# Side-chain replacements in a nanobody against a DUF1917 protein

The target was a DUF1917 domain-containing protein from *Ktedonobacter racemifer*.

Target sequence: MKEELIQYGASYDGVWSWALAEKQEGTSRTGKWMFWPKSEGAIPIWRTICELTRSHQLGIQAKMRVEKRDETDALLICVYTRDSEDVEDLQRIVDILREKVPPHYFLLYKEDTMKRRNADRRLCKWCVYPNQRTIHVDS

Starting nanobody, numbered sequentially rather than by an antibody scheme: QVQLQESGGGLVEAGGSLRLSCLGSGLSSGGRKVGWFRQAPGKEREFVASISWYADSPNYADSVKGRFTISRDNAKNTVYLQMSSLKPEDTAVYYCAGIDIGLRTVWGQGTQVTVSS

Backbone model:
């Protein structure tokens, strides 16, 4: 599994497999949609994310954890976006994720500049509930 | 392990009120949000309301804003959904959900709400 997740990415930094959209730049307000697939089914999800990212259909880049962090069977995927306030673009990416990835994942959005507690997922800007497409303020 | 037990469903006339309860063991140990979803026959399960376990900023679906109120009692590990001005289209099985529990969503068994015209 780990080797396959690395293979589908454009690069591997020792922790993350990365997918890149060539010649894409963010604004000063870059951020990411986050969700946590299980190990079972992770490979086809990551392949899909990598393909969409490389073809400029998704975000500016993406990364995936190739090993579990703890006892939970969860592998973080981050889909980076160019601007946390560009709600039209954020919604476009959510719509694609709900079409191409199993729709039951809770989606959390975190700005790259958010400097609260680093491990505290509770301090996110936007969220999308399971099986929904509507973006809510995460509170 | 988180476990959720809904109660309070039943039959009610249009315009009436009903209060759902969700008792959760283990919710405070790992969850970010607790919410209510509903599923009418032949439809997909849809979001109704959520409340953060650590903050007092609830979210509501547009279809229930102003009619439903979500609240919590952390001491009792219980989340409530106060439903008012009920309409026949509110008829559904209502599910309590622990959202982002160990990076997953945990569902209750559901409670039937039937609103007669």
């Amino acid at each position: 599994m780990k080797e396959e997740l690395i293979q589908y990415g454009a690069s591997y930094d020792g922790v993350w497999s990365w997918a890149l959209a060539e010649k894409q730049e963010g604004t000063s307000r870059t951020g990411k949609w986050m969700f946590w697939p299980k190990s079972e089914g992770a490979i086809p999800i990551w392949r899909t994310i990598c393909e969409l990212t490389r073809s400029h259909q998704l975000g500016i880049q993406a990364k995936m954890r190739v090993e579990k962090r703890d006892e939970t069977d969860a592998l973080l995927i981050c889909v980076y976006t160019r601007d946390s306030e560009d709600v039209e673009d954020l919604q476009r990416i959510v719509d694609i994720l709900r079409e191409k990835v199993p729709p039951h994942y809770f989606l959390l959005y975190k700005e790259d500049t958010m400097k609260r507690r680093n491990a505290d997922r509770r301090l996110c800007k936007w969220c999308v509930y399971p099986n929904q497409r509507t973006i809510h303020v995460d509170s | 392990q988180v476990q959720l037990q809904e109660s309070g469903g039943g039959l009610v006339e249009a315009g009436g009120s009903l209060r759902l309860s969700c008792l959760g063991s283990g919710l405070s140990s790992g969850g970010r949000k607790v919410g209510w979803f509903r599923q009418a026959p032949g439809k997909e399960r849809e979001f109704v309301a959520s409340i953060s376990w650590y903050a007092d900023s609830p979210n509501y679906a547009d279809s229930v804003k102003g009619r439903f109120t979500i609240s919590r009692d952390n001491a009792k590990n219980t989340v409530y959904l106060q439903m008012s001005s009920l309409k026949p289209e509110d008829t559904a099985v209502y599910y309590c959900a622990g959202i982002d529990i160990g990076l997953r969503t945990v569902w209750g068994q559901g409670t039937q709400v039937t609103v007669s015209s």

All structures and outcomes here were computed, not measured, and real binding may differ.

## 1. R32N

Upon R32N, the complex was predicted to form far less readily. In the reference, the best design so far, this CDR1 arginine lay against target L108, R121 and R122, hydrogen-bonded to the backbone of both arginines, and formed a salt bridge with target D138. The variant had no reliable placement, probably because asparagine lacks the necessary reach and charge.

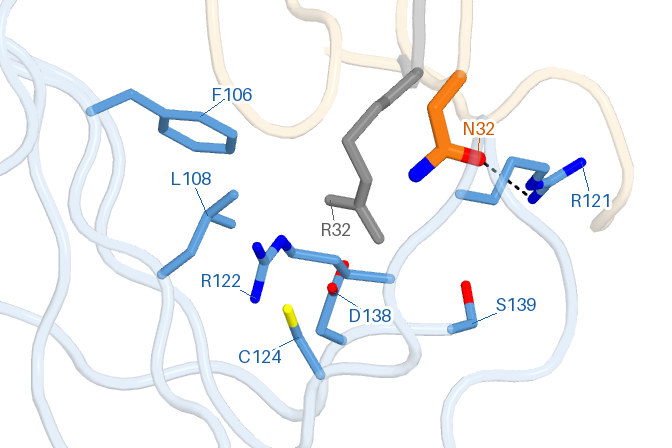
R32N near target L108, R121, R122 and D138, with the old side chain gray, the new one orange and target residues blue. Throughout, dashed lines are the polar contacts of just the one model drawn; the text goes by what most predictions agree on, which may be fewer bonds.

## 2. S52G/D100V/L103F

The binder bearing S52G/D100V/L103F was expected to engage the target far less tightly than the reference. In CDR2, S52 had only grazed target S139. In CDR3, D100 had met target F106 and paired with R121, while L103 rested on target W36 and A74. No trustworthy arrangement emerged. Valine cannot keep a salt bridge, but any of the replacements could have contributed.

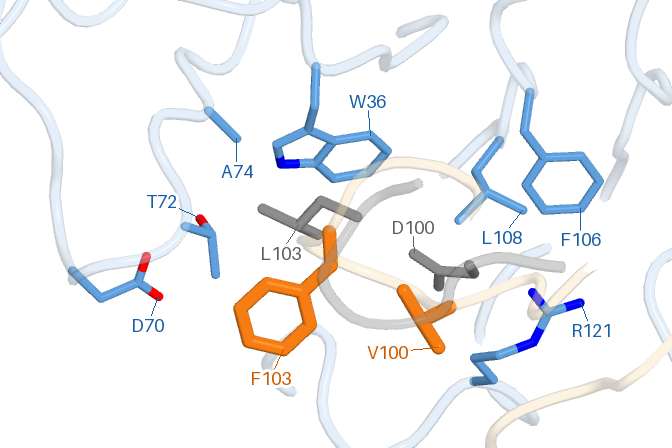
L103F and D100V near target W36, A74, F106 and R121.

## 3. L103Y

Under L103Y, predicted affinity moved upward. Tyrosine kept leucine's contacts with target W36 and A74 and also reached T72, although binder N59 lost a hydrogen bond to the backbone of target V137. A larger ring with a polar tip plausibly suited this partly polar loop surface. The variant became the reference.

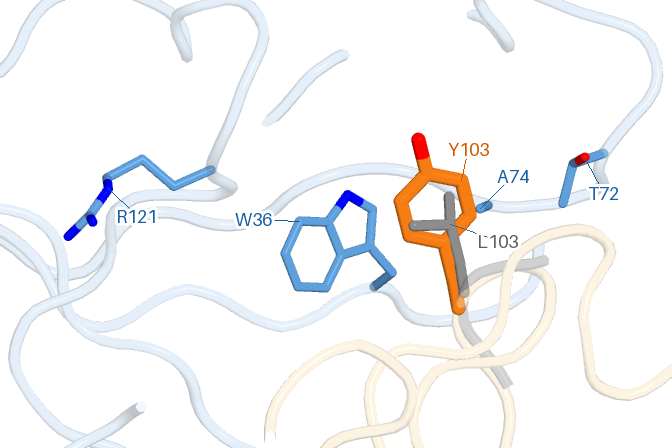
L103Y near target W36, T72 and A74.

## 4. K33F/Y54S

Upon K33F/Y54S, the modelled complex formed less readily. K33 in CDR1 had lain against target F106 and Y129 and formed a salt bridge with D138, whereas phenylalanine merely brushed Y129. In CDR2, serine gave up the contact of Y54 with target R122. The binder adopted a different orientation, and the effects of the two replacements could not be separated.

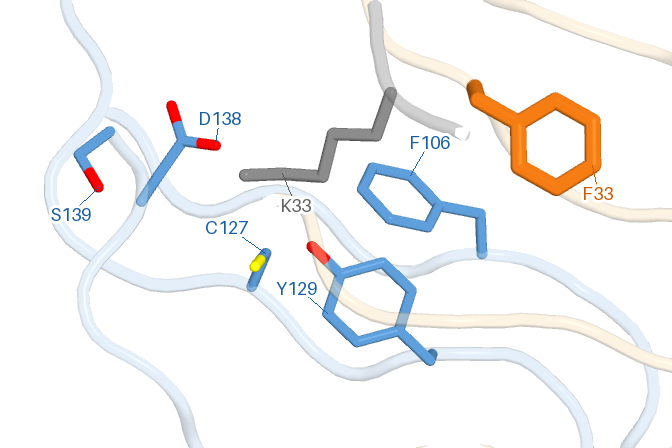
K33F near target F106, Y129 and D138.

## 5. Y103M

The binder bearing Y103M was predicted to engage the target far less tightly than the reference. The tyrosine had covered target W36, T72 and A74, and with methionine no dependable fit was found. Since leucine had been tolerated, greasy character alone seemed insufficient, and a flexible, unbranched chain may have filled the site poorly.

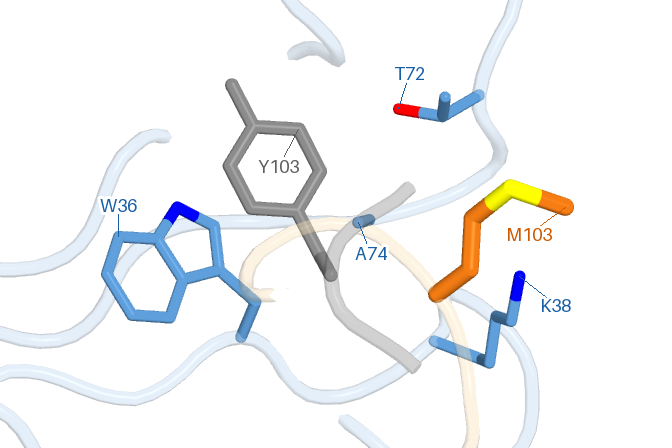
Y103M near target W36, T72 and A74.

## 6. K33R/A55N/N59D

Under K33R/A55N/N59D, computed affinity rose. R33 hydrogen-bonded to target Y129, giving up lysine's contacts with F106 and D138. In CDR2, N55 bonded to the backbone of target S139, where alanine had made no lasting contact. D59 kept asparagine's interactions with target Y129 and H136 and added a hydrogen bond to H136, whose ring can donate to a carboxylate.

Elsewhere, the backbone of binder F47 bonded to target Q132, and binder I99 and I101 met target P130 and W36, respectively. Binder D100 left target F106, and binder Y103 and R104 lost contacts with W36. The richer hydrogen bonding may explain the gain, though no replacement was isolated. This variant became the reference.

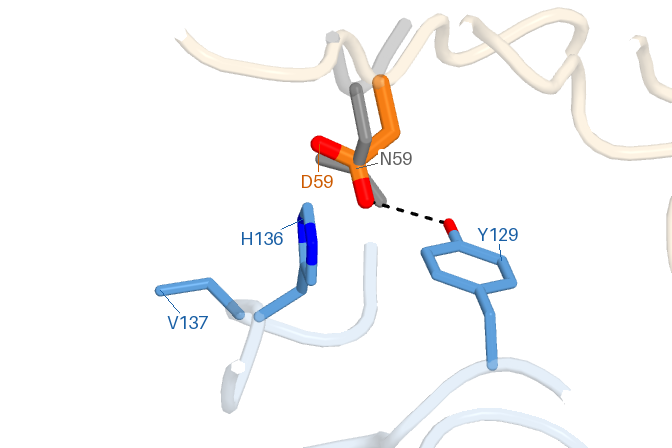
N59D near target Y129, H136 and V137.

## 7. S57A/D59T

Upon S57A/D59T, the complex was expected to form less readily. Alanine lacked the hydroxyl through which S57 in CDR2 had bonded to target S139. Threonine still touched target H136 but lost the hydrogen bonds of D59 to that residue and Y129. Other contacts rearranged, including a new salt bridge from binder D100 to target R122, but apparently did not compensate.

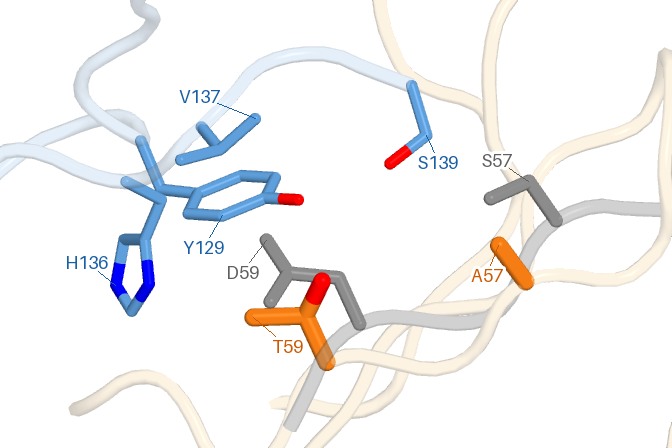
D59T and S57A near target Y129, H136 and S139.

## 8. S52A/Y103G

The binder bearing S52A/Y103G engaged the target far less tightly than the reference in the prediction. A52 grazed target S139 much as serine had. Y103 had by now been lying against target K38, T72, D73 and A74 and bonding to the D73 backbone, while glycine only skimmed W36, F106 and L108. The binder shifted and lost its framework hydrogen bonds to target Q132. Removing the ring was the likelier cause, though it was not tested alone.

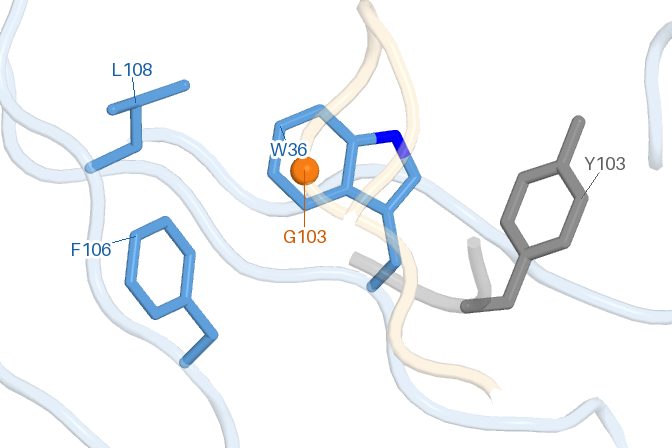
Y103G near target W36, F106 and L108, with the old binder superimposed on the new pose.

## 9. G31D/R33N

Under G31D/R33N, predicted affinity fell steeply. In CDR1, the G31 backbone had bonded to target R122, and R33 had rested on and bonded to target Y129. The variant could not be placed with confidence. Aspartate may have constrained the loop, or asparagine may have been too short to reach Y129.

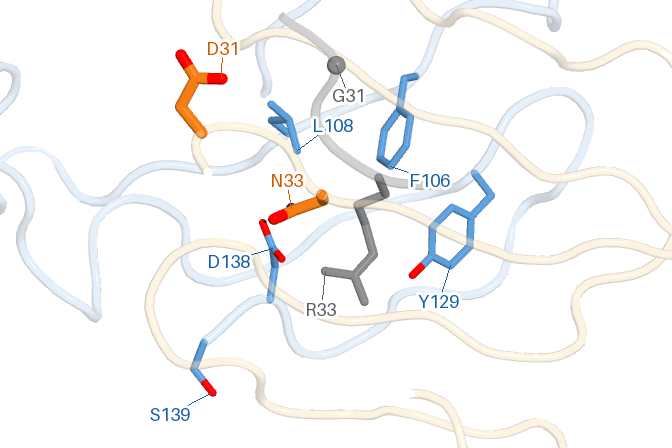
R33N and G31D near target F106, Y129 and D138.

## 10. S52R/I99L

Upon S52R/I99L, the computed complex formed far less readily. S52 had scarcely met target S139, while I99 in CDR3 had nestled against target F106, Y129 and P130. No convincing fit remained. Arginine may have crowded a small space, or leucine's different branching may have mismatched those rings.

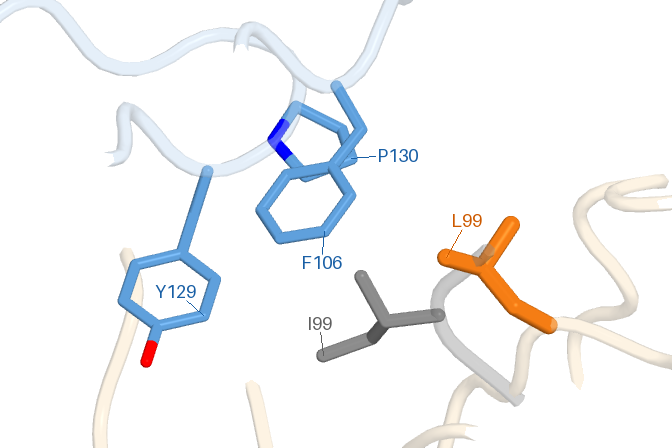
I99L near target F106, Y129 and P130, with the variant superimposed on the earlier design's pose.

## 11. R32N

The binder bearing R32N, now on the newer background, was expected to engage the target far less tightly than the reference. Arginine had contacted target F106, L108 and R122 and paired with D138, whereas asparagine held no persistent contact. The binder moved, framework F37 left target Y129, and the backbone bonds from binder R45 and F47 to target Q132 disappeared. R32 therefore seemed to anchor the whole arrangement.

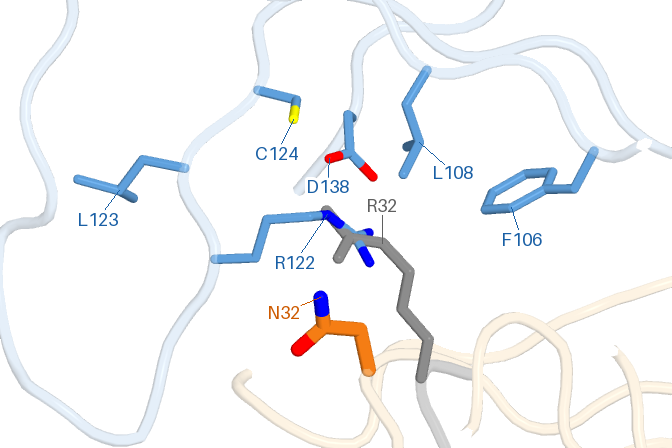
R32N near target F106, L108, R122 and D138.

## 12. R33M

Under R33M, modelled affinity dropped sharply, and the binder had no reliable placement. Arginine had both leaned on target Y129 and hydrogen-bonded to it. Methionine is long but has neither a positive charge nor a side-chain donor. Because lysine had also served here, the position appeared to need a basic tip as well as length.

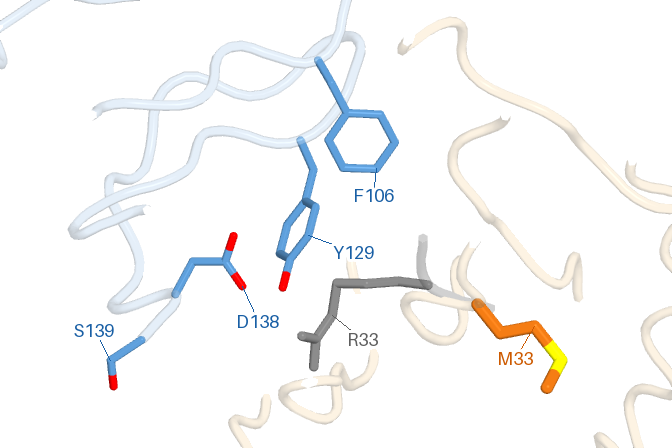
R33M near target F106, Y129 and D138.

## 13. S50F

Upon S50F, the complex was predicted to form far less readily. This CDR2 serine had sat against target Y129 and hydrogen-bonded to it. With phenylalanine, no credible arrangement appeared. The replacement removed the hydroxyl and probably forced a bulky ring into the space that Y129 occupied.

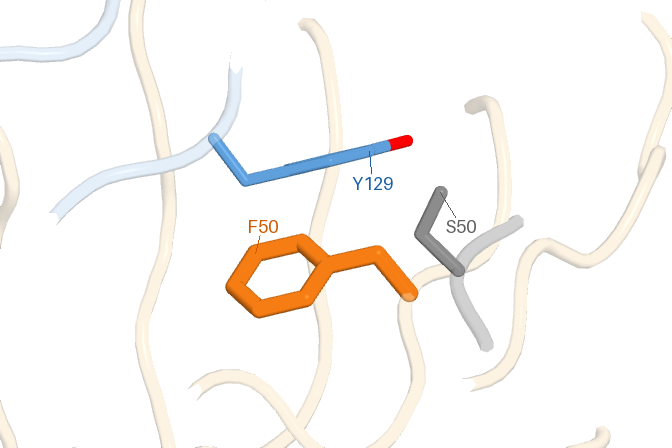
S50F near target Y129.

## 14. I99Y/R104G

The binder bearing I99Y/R104G was computed to engage the target far less tightly than the reference, and its position was uncertain. I99 had fitted against target F106, Y129 and P130, while R104 had only brushed target T72. Tyrosine may have overfilled the site at 99, although glycine could also have loosened CDR3.

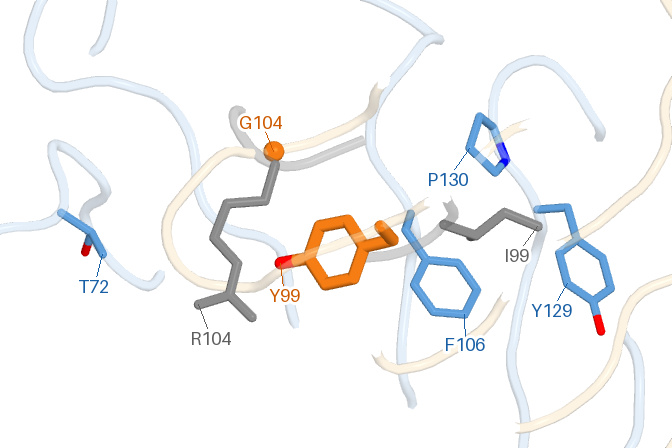
I99Y and R104G near target T72, F106, Y129 and P130, with the variant superimposed on the earlier design's pose.

## 15. V34I/Y54S

Under V34I/Y54S, predicted affinity moved upward. Neither valine nor isoleucine at CDR1 position 34 touched the target steadily, and S54 gave up tyrosine's contact with target R122. Binder D100 regained target F106, and binder Y103 regained W36 while leaving K38. Binder I99 and I101 lost target P130 and W36, respectively.

These exchanges did not clearly explain the gain. They did show that Y54 was dispensable in this background, which pointed suspicion in variant 4 toward K33F. This variant became the reference.

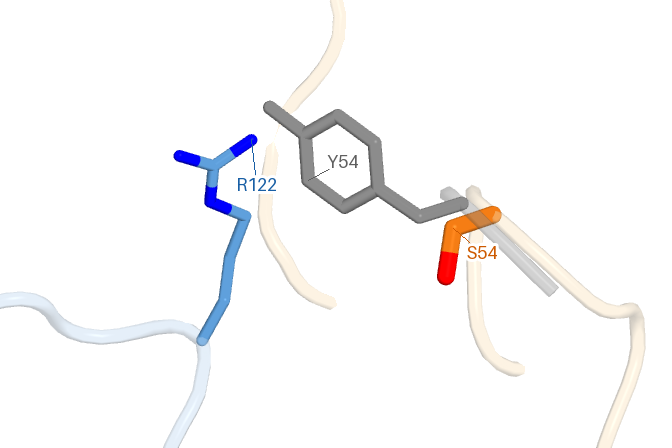
Y54S near target R122.

## 16. S52V/D59N/G102D

Upon S52V/D59N/G102D, the complex was expected to form far less readily, with no dependable fit. S52 had grazed target S139, D59 had bonded to target Y129 and H136, and G102 in CDR3 had made no lasting contact. Asparagine at 59 had been tolerated earlier, so added bulk at 52 or the loss of a flexible glycine may have mattered, but the cause remained unresolved.

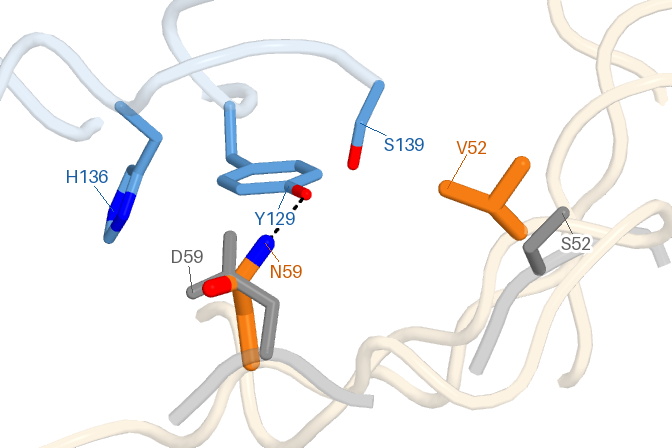
D59N and S52V near target Y129, H136 and S139.

## The resulting design

Variant 15 was the best overall, carrying K33R/V34I/Y54S/A55N/N59D/L103Y. It was predicted to bind far better than the starting nanobody, with moderate confidence in the modelled interface.

Final sequence: QVQLQESGGGLVEAGGSLRLSCLGSGLSSGGRRIGWFRQAPGKEREFVASISWSNDSPDYADSVKGRFTISRDNAKNTVYLQMSSLKPEDTAVYYCAGIDIGYRTVWGQGTQVTVSS

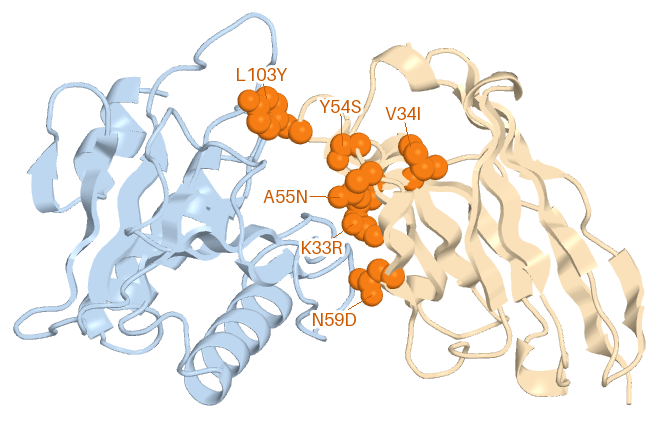
The final complex, with the target pale blue, the binder pale orange and side chains that differ from the start as orange spheres.

## What this target wants from a binder

The predictions favored surrounding target Y129 with hydrogen-bonding partners: a long basic residue at binder position 33, a small serine at 50 and an aspartate at 59 that also reached target H136. Binder F37, F47 and I99 supplied nonpolar contact around the same ring. Aspartate 59 and isoleucine 99 were only ever changed alongside other residues, so their support was less direct.

The favored anchors on either side were binder R32, spanning target F106 and L108 and pairing with D138, and binder Y103, covering target W36, T72 and A74. Binder D100 paired with target R121, and the hydroxyl of binder S57 bonded to target S139.

The clearest things to avoid were shortening and neutralizing R32, removing the basic tip at 33, adding bulk at 50 and putting methionine at 103. Every variant that changed S52 was also predicted to bind far worse, though always with other replacements present, so the predictions tentatively favored keeping that serine.